The target is the type 1 fimbrial protein of Salmonella enterica.

Target sequence: MAVLVMPEMAGAATTGTQTFKAAVTTGTCTVPGSQMTQTIDFGNIPRLKALSGSDTDAETTGVPVVSRNIHFNVTGCPDSTSLIGLEVGFIPWSVAHQGWIKNTGSAGGVAMAITDSGGAVMNTGDVLAPDNSLQNGAVTIEGVVHVYRVVKKGLVTPGGIRGEVTLVLFSA

Starting minibinder sequence: SLKRFKRVVEKKLEKYGYDVKNAKRILTKDAKENYYYGLRFPNGIIHFFKFDKKTKEVEGYSSEPTDIFKKILESVKKEFN

Predicted structure:
């Protein structure tokens, strides 16, 4: 179940959220429920920022308009656990752009993406893995959520930005 | 190296009949202490492998953990003894 709490923004600015809808399926490790169903607030994104960058390439994942760090605190893993990952699922913007999360808000010309801490883009169905090894049954999985302009500058229209991501934690 | 790890995993998967050519690489990561490599095959089955850079130990996960997968995992482990 997801709750979309951000009102759609009109006028000079676009506001948006990224909502994680999680199905936690770990039998041995846990992640706080608030992290698995969190809403990432990008704040008020002025239309001028959405128009920054090159005018010539609208379907790039290069330079984000705004970014927010995310993390998932995995705890309670048995001593025998050696492999942990978080599968991220979403409706992609297009078949050609499997790493762009489709915007379900009213803003035009924008999409979202998730990267790991090193900048690798997660296509739908990809797995976000921790940077560090498990210690005392715990590890943090880190990532970044981005908003991108995916059209030429003149084609961006104001409105809400909303994305939904399904998360599945696995461990072995 | 990550390149060698991926190569070994692919060879062992192919040896046991997995269609590596047509698999999607859903995880490839050179993390601080580990290499990760994960593939989704056309039939929907997922296999993940982790290599510990310090200990050289390999662990694995499969969405369908058959005896064949266990053999593949042990074969990969032996390459890095």
């Amino acid at each position: 179940m997801a709750v979309l709490v951000m009102p759609e923004m009109a006028g000079a600015a676009t506001t948006g959220t990224q909502t994680f809808k999680a199905a936690v399926t770990t039998g041995t490790c846990t992640v706080p429920g608030s992290q698995m169903t969190q809403t990432i607030d990008f704040g008020n994104i002025p239309r001028l920022k959405a128009l920054s960058g090159s005018d010539t390439d609208a379907e790039t994942t290069g330079v984000p308009v705004v970014s927010r760090n995310i993390h998932f605190n995995v705890t309670g893993c048995p001593d025998s656990t050696s492999l942990i990952g978080l599968e991220v699922g979403f409706i992609p913007w297009s078949v050609a752009h499997q790493g762009w999360i489709k915007n379900t808000g009213s803003a035009g010309g924008v999409a979202m993406a998730i990267t790991d801490s090193g900048g690798a883009v997660m296509n739908t169905g990809d797995v976000l893995a921790p940077d560090n090894s498990l210690q005392n049954g715990a590890v943090t999985i880190e990532g970044v959520v981005h908003v991108y302009r995916v059209v030429k500058k003149g084609l961006v229209t104001p409105g809400g930005i909303r994305g939904e991501v399904t998360l599945v934690l696995f461990s072995a | 190296s990550l390149k060698r790890f991926k190569r070994v995993v692919e060879k062992k998967l192919e040896k046991y009949g997995y269609d590596v050519k047509n698999a999607k690489r859903i995880l490839t990561k050179d993390a601080k202490e580990n290499y990760y490599y994960g593939l989704r095959f056309p039939n929907g089955i997922i296999h993940f492998f982790k290599f510990d850079k310090k200990t050289k130990e390999v662990e694995g996960y499969s969405s369908e953990p058959t005896d064949i997968f266990k053999k593949i995992l042990e074969s990969v482990k032996k390459e890095f003894n």

All structures and outcomes here are computed predictions, and none comes from an experiment.

## Mutant 1

K29M/Y36N scores far below the starting design, which is the first reference. There, binder K29 forms salt bridges with target D116 and D131 and a hydrogen bond to the A129 backbone, while binder Y36 lies against target L83 and A129. The mutant cannot be placed reliably on the target. Losing the charge, the ring or both could be responsible.

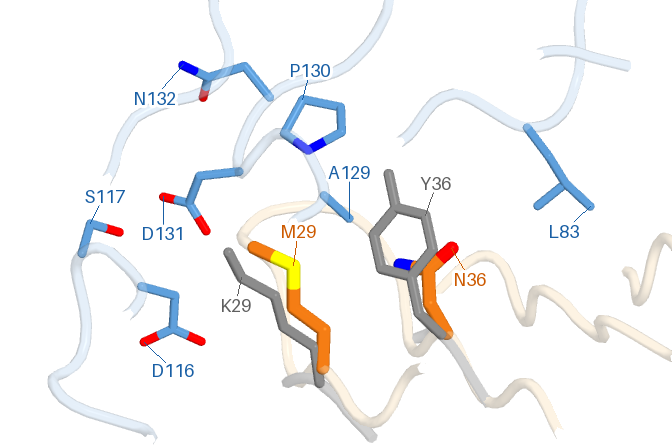
K29M/Y36N near target L83, D116, A129 and D131, with old side chains gray, new ones orange and target residues blue. These views use one predicted model apiece and draw its polar contacts as dashes; a bond that most other predictions lack is treated as absent in the text.

## Mutant 2

With K29R/A31G/E59N, the modelled interaction gets weaker, and the binder's position becomes uncertain. Arginine keeps the charge that faces target D116 and D131 but changes its shape and reach. Glycine removes the methyl group resting on target D131 and may loosen the loop, while E59N shortens a side chain that meets target S82.

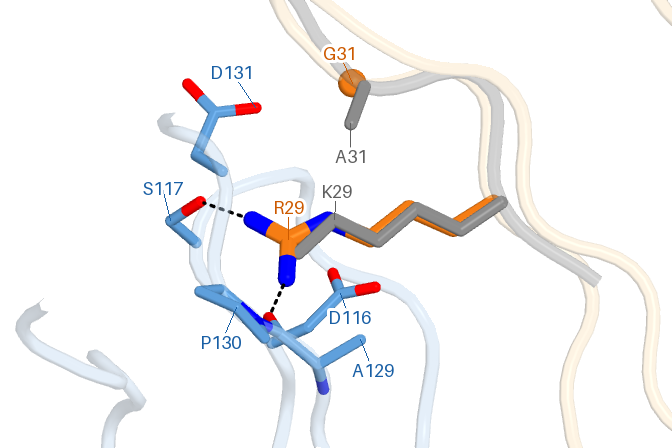
K29R and A31G beside target D116, A129 and D131.

## Mutant 3

E33R/Y36E falls far below the reference, with no dependable binding arrangement. It replaces a loop glutamate that hydrogen-bonds to target S133 and the tyrosine covering target L83 and A129. A carboxylate probably suits that nonpolar patch poorly, although the charge reversal in the loop may also matter.

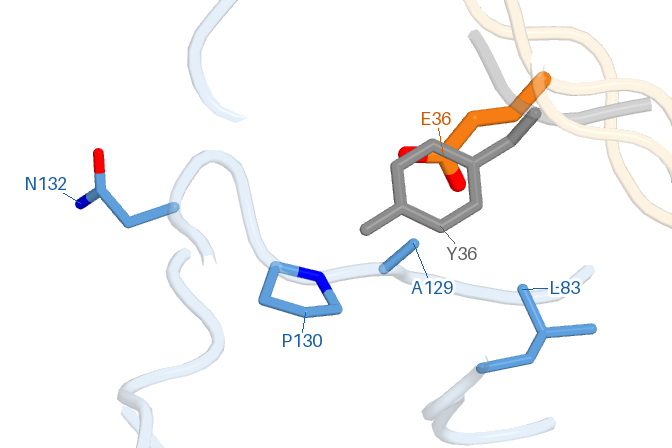
Y36E near target L83, A129 and P130.

## Mutant 4

K29W/E33Q/N34Y makes the modelled interaction much weaker. Tryptophan cannot reproduce the lysine's salt bridges to target D116 and D131, and the other substitutions alter the binder's hydrogen-bond partners for target S133. The complex is too uncertain to show what the new side chains do.

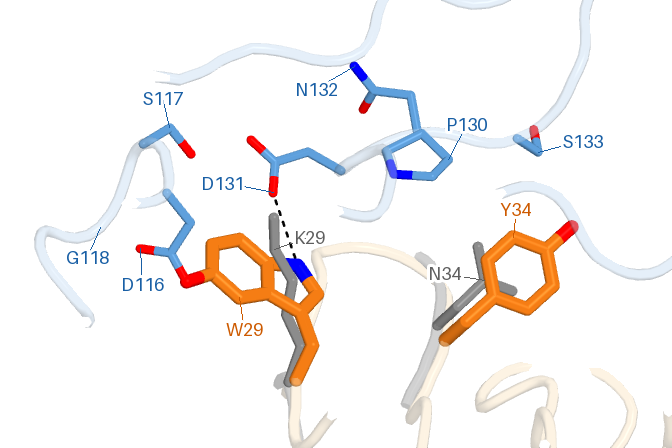
K29W and N34Y with target D116, D131 and S133.

## Mutant 5

A31M/Y36E/R40Y scores far below the reference and has no clear placement. Glutamate again replaces the ring over target L83 and A129, and methionine adds bulk beside target D131. R40Y removes a strand 2 arginine that pairs with target E87 and hydrogen-bonds to the G125 backbone. Their separate costs are unknown.

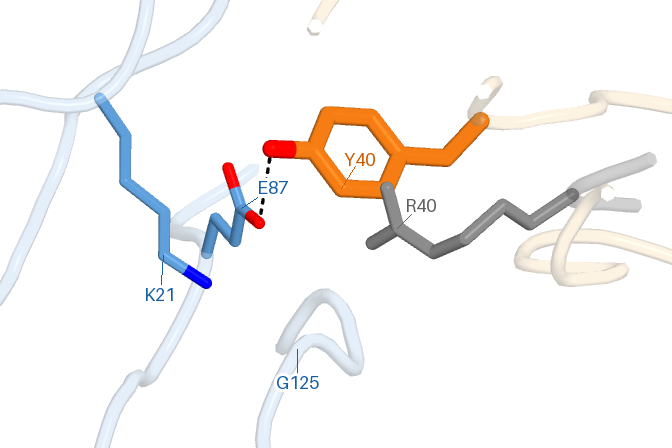
R40Y near target K21, E87 and G125.

## Mutant 6

The modelled interaction weakens sharply with I26V/L27N/Y36R. In the reference, binder I26 pairs backbone to backbone with target V127, while binder L27 and Y36 together cover target L83, V127 and A129. Polar and charged replacements plausibly spoil this hydrophobic contact, though no trustworthy complex emerges to confirm it.

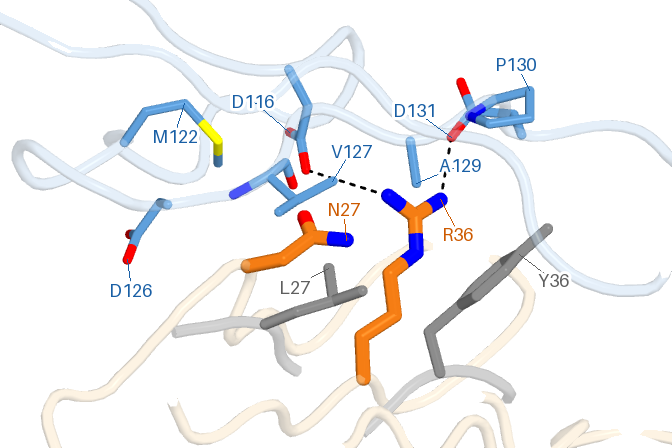
Y36R and L27N near target V127, A129 and P130.

## Mutant 7

I46K/G60A/K70F scores above the starting design and becomes the reference. Binder I46, on strand 3, has no consistent target contact, whereas K46 forms a salt bridge with target E87. Binder R40 gives up its links to target E87 and G125, and binder K29 trades its hydrogen bond to target A129 for simple contact.

The new partner for target E87 is a plausible source of the gain, but it is not tested alone. Binder position 60 only grazes target L83 and A172 before and after, and position 70, in helix 2, makes no lasting contact, so any help from them is probably indirect.

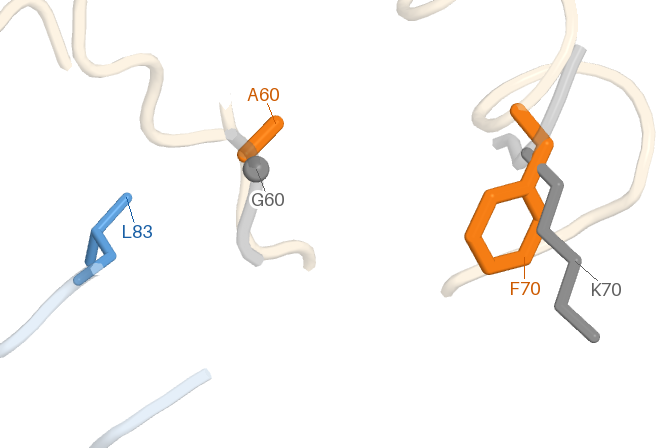
G60A and K70F, shown with target L83.

## Mutant 8

K32S/E33D/K50M strengthens the modelled interaction, and all three substitutions carry forward. Binder S32 keeps the main-chain hydrogen bond to target D131. Where binder E33 only hydrogen-bonds to target S133, the shorter D33 pairs its backbone with target D131, nestles against N132 and S133, and bonds to the S133 backbone, suggesting a closer fit between the loops.

Binder M50 stays against target S82 and L83 without the lysine's charge or its hydrogen bond to S82. Binder K29 regains its bond to target A129 and loses the salt bridge to D116.

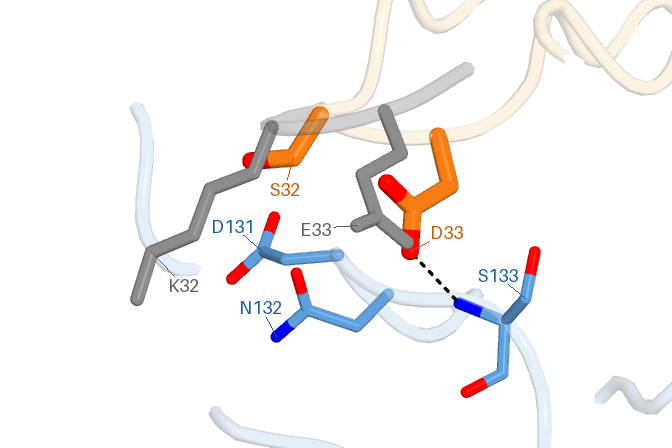
E33D and K32S alongside target D131, N132 and S133.

## Mutant 9

S32Y/F48I scores above the reference and takes its place. Binder Y32 preserves the backbone hydrogen bond to target D131 and now also leans on that residue. On strand 3, binder F48 touches target V127 and F170, while the smaller, branched I48 meets target L83 and F170. Either the added loop contact or the shifted hydrophobic fit could explain the gain.

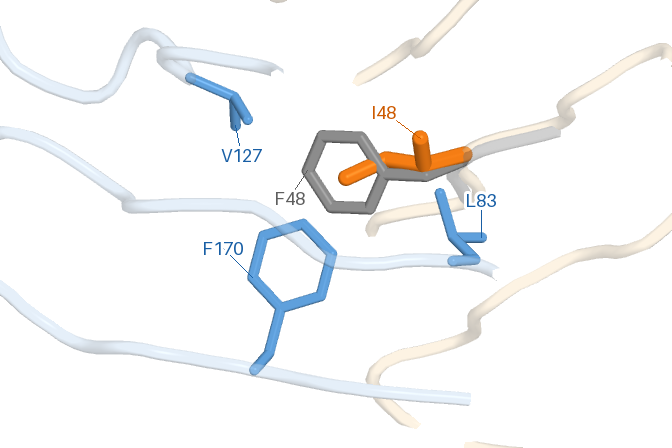
F48I among target L83, V127 and F170.

## Mutant 10

K29E/Y32W leaves the modelled interaction much weaker, without a credible docked arrangement. Binder K29 pairs with target D131 and donates a hydrogen bond to the A129 backbone. Glutamate can do neither and would likely be repelled by this acidic loop. The larger ring at binder position 32 may add to the cost.

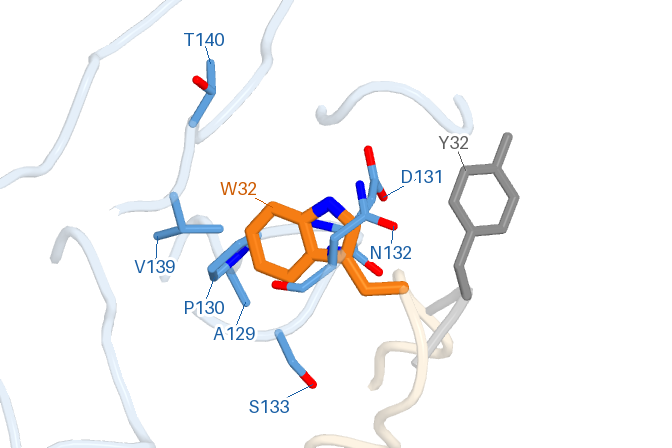
Y32W, overlaid on the earlier design's pose, near target D131, N132 and S133.

## Mutant 11

L27F/Y36I/D52F lands far below the reference, and its placement is unresolved. Binder Y36 by now also hydrogen-bonds to the target P130 backbone, which an isoleucine side chain cannot do. L27F may crowd target V127 and A129, while D52F puts a hydrophobic ring at a position that only brushes target S133.

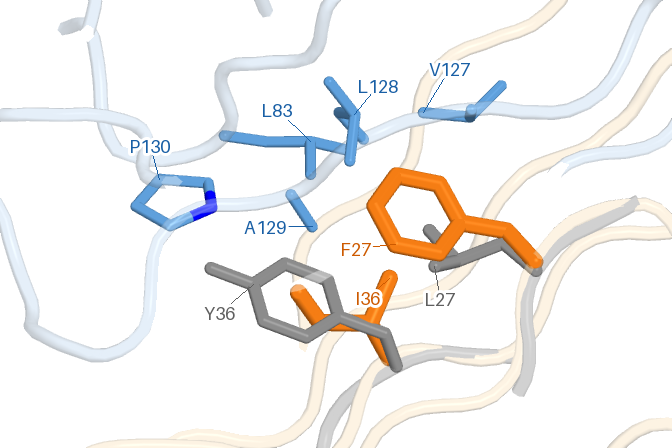
L27F and Y36I, overlaid on the earlier design's pose, with target L83, V127, A129 and P130.

## Mutant 12

Under N34R/R40M/I48F, the modelled interaction gets weaker. Binder position 34 switches its hydrogen bond from target S133 to the S82 backbone, and neighbouring binder D33 loses its backbone bond to target D131 and its contact with N132. Binder F48 touches target V127 in place of F170, and R40M removes only a marginal contact. Binder K29 recovers the salt bridge to target D116 but loses its bond to A129. A poorer loop fit may contribute to the decline.

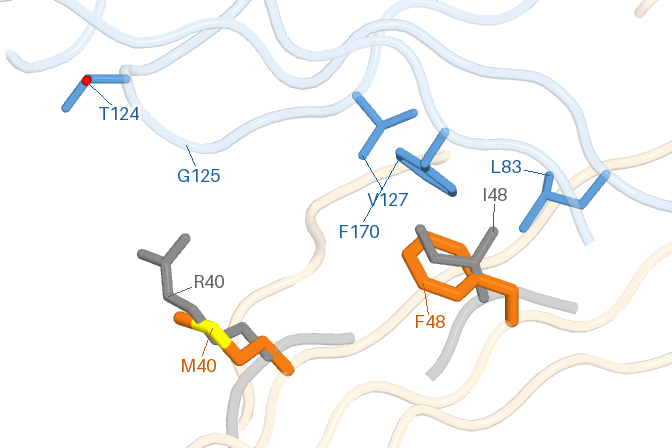
I48F and R40M with target L83, G125, V127 and F170.

## Mutant 13

L27K/D33S/Y61R scores far below the reference and yields no reliable complex. Positive charges replace binder L27, which covers target V127 and A129, and binder Y61, which rests on target F170 and A172. Both nonpolar sites probably disfavor charge, and serine may not preserve the aspartate's fit against target N132 and S133.

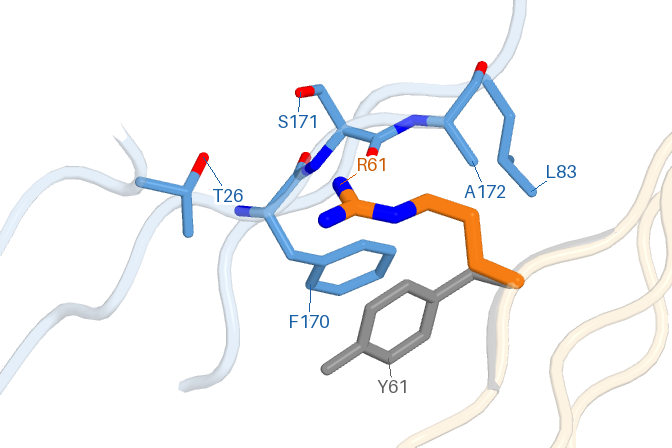
Y61R, overlaid on the earlier design's pose, near target F170, S171 and A172.

## Mutant 14

D33E/Y36F/I48F greatly weakens the modelled interaction. Binder E33 is left with a hydrogen bond to target S133. Lacking the hydroxyl, binder F36 still touches target L83 but loses A129 and the bond to P130. Binder L27 also leaves target A129, binder K29 loses its hydrogen bond there, and binder M50 leaves target S82. Binder F48 adds contact with target V127, and K29 again reaches target D116, without making up the loss. Together, these conservative substitutions appear to shift much of the interface.

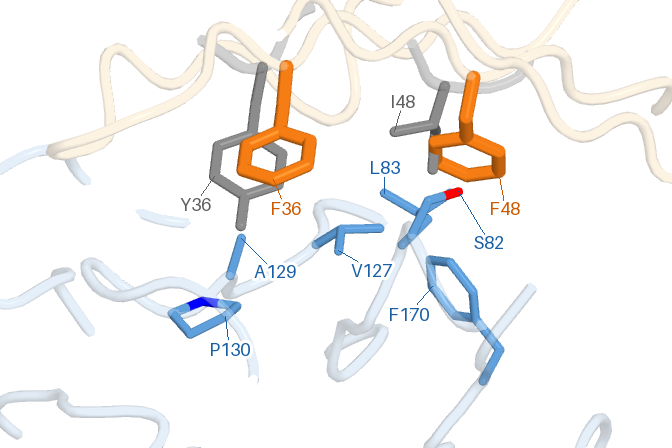
I48F and Y36F among target L83, V127, A129, P130 and F170.

## Mutant 15

D33Y/N34Q/I48V scores about level with the reference, which is retained. Binder V48 touches target L83 and F170 as isoleucine does. Binder Y33 and Q34 lie against target S133 without their predecessors' hydrogen bonds, and binder Y36 loses its links to target L83 and P130. New contacts may compensate, as binder K29 settles against target A129 and D131 and binder Y32 reaches target N132.

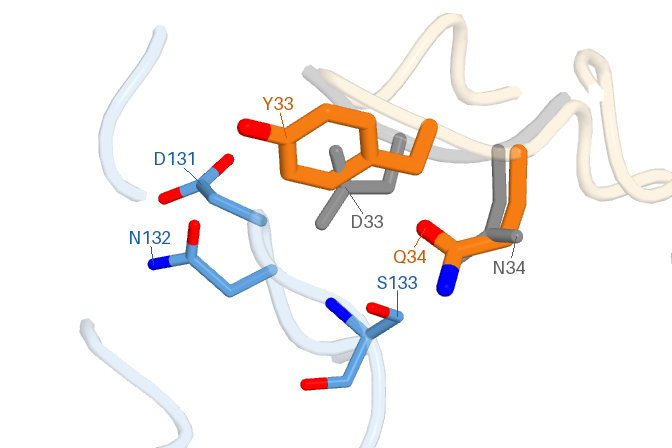
D33Y and N34Q beside target D131, N132 and S133.

## Mutant 16

Y36W/A60G drops far below the reference, leaving the binding geometry in doubt. Tryptophan lacks the hydroxyl for target P130 and may be too large for the space by L83 and A129. Glycine at binder position 60, which scarcely meets the target, could make strand 4 more flexible.

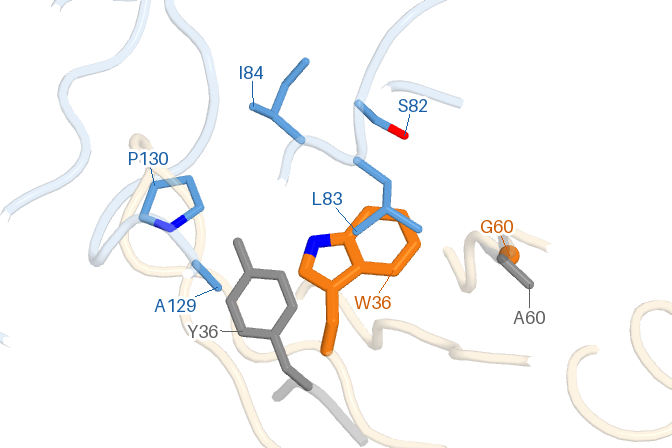
Y36W/A60G, overlaid on the earlier design's pose, near target L83, A129 and P130.

## What the target wants

The best design is mutant 9, which differs from the start by K32Y/E33D/I46K/F48I/K50M/G60A/K70F. It scores far above the starting design, and its interface is predicted with confidence.

Final sequence: SLKRFKRVVEKKLEKYGYDVKNAKRILTKDAYDNYYYGLRFPNGIKHIFMFDKKTKEVEAYSSEPTDIFFKILESVKKEFN

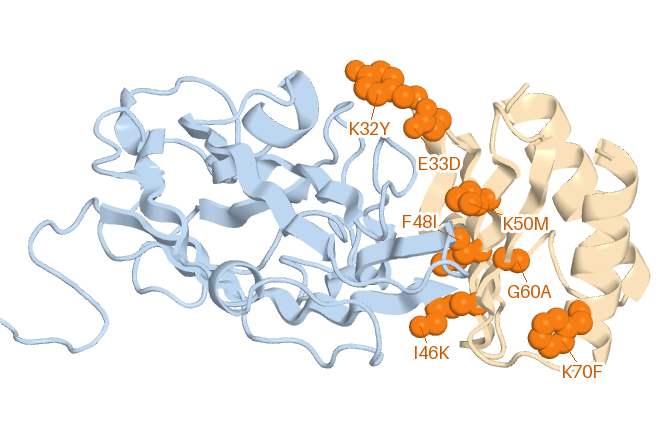
The whole final complex, with the target pale blue, the binder pale orange and side chains that differ from the start as orange spheres.

The predictions favor a binder that pairs its backbone with target V127, as I26 does, and covers target L83, V127, A129, F170 and A172 with uncharged side chains, here L27, Y36, I48, M50 and Y61. Tyrosine is the safest choice at binder position 36: every mutant replacing it scores far lower, even with another aromatic residue, though none changes it alone. At position 48, designs with isoleucine or valine fare better than those with phenylalanine.

Around that patch, the predictions favor lysine at binder position 29 for target D131 and the A129 backbone, and lysine at 46 for target E87. A salt bridge to target D116 appears dispensable. Binder A31, Y32, D33 and N34 fit the target loop from D131 to S133, with some latitude at 33 and 34. The predictions argue against replacing binder K29 or Y36, putting polar or bulkier residues at position 27, and bringing new charges onto the hydrophobic patch. Because all substitutions come in combination, each single-position preference remains an inference.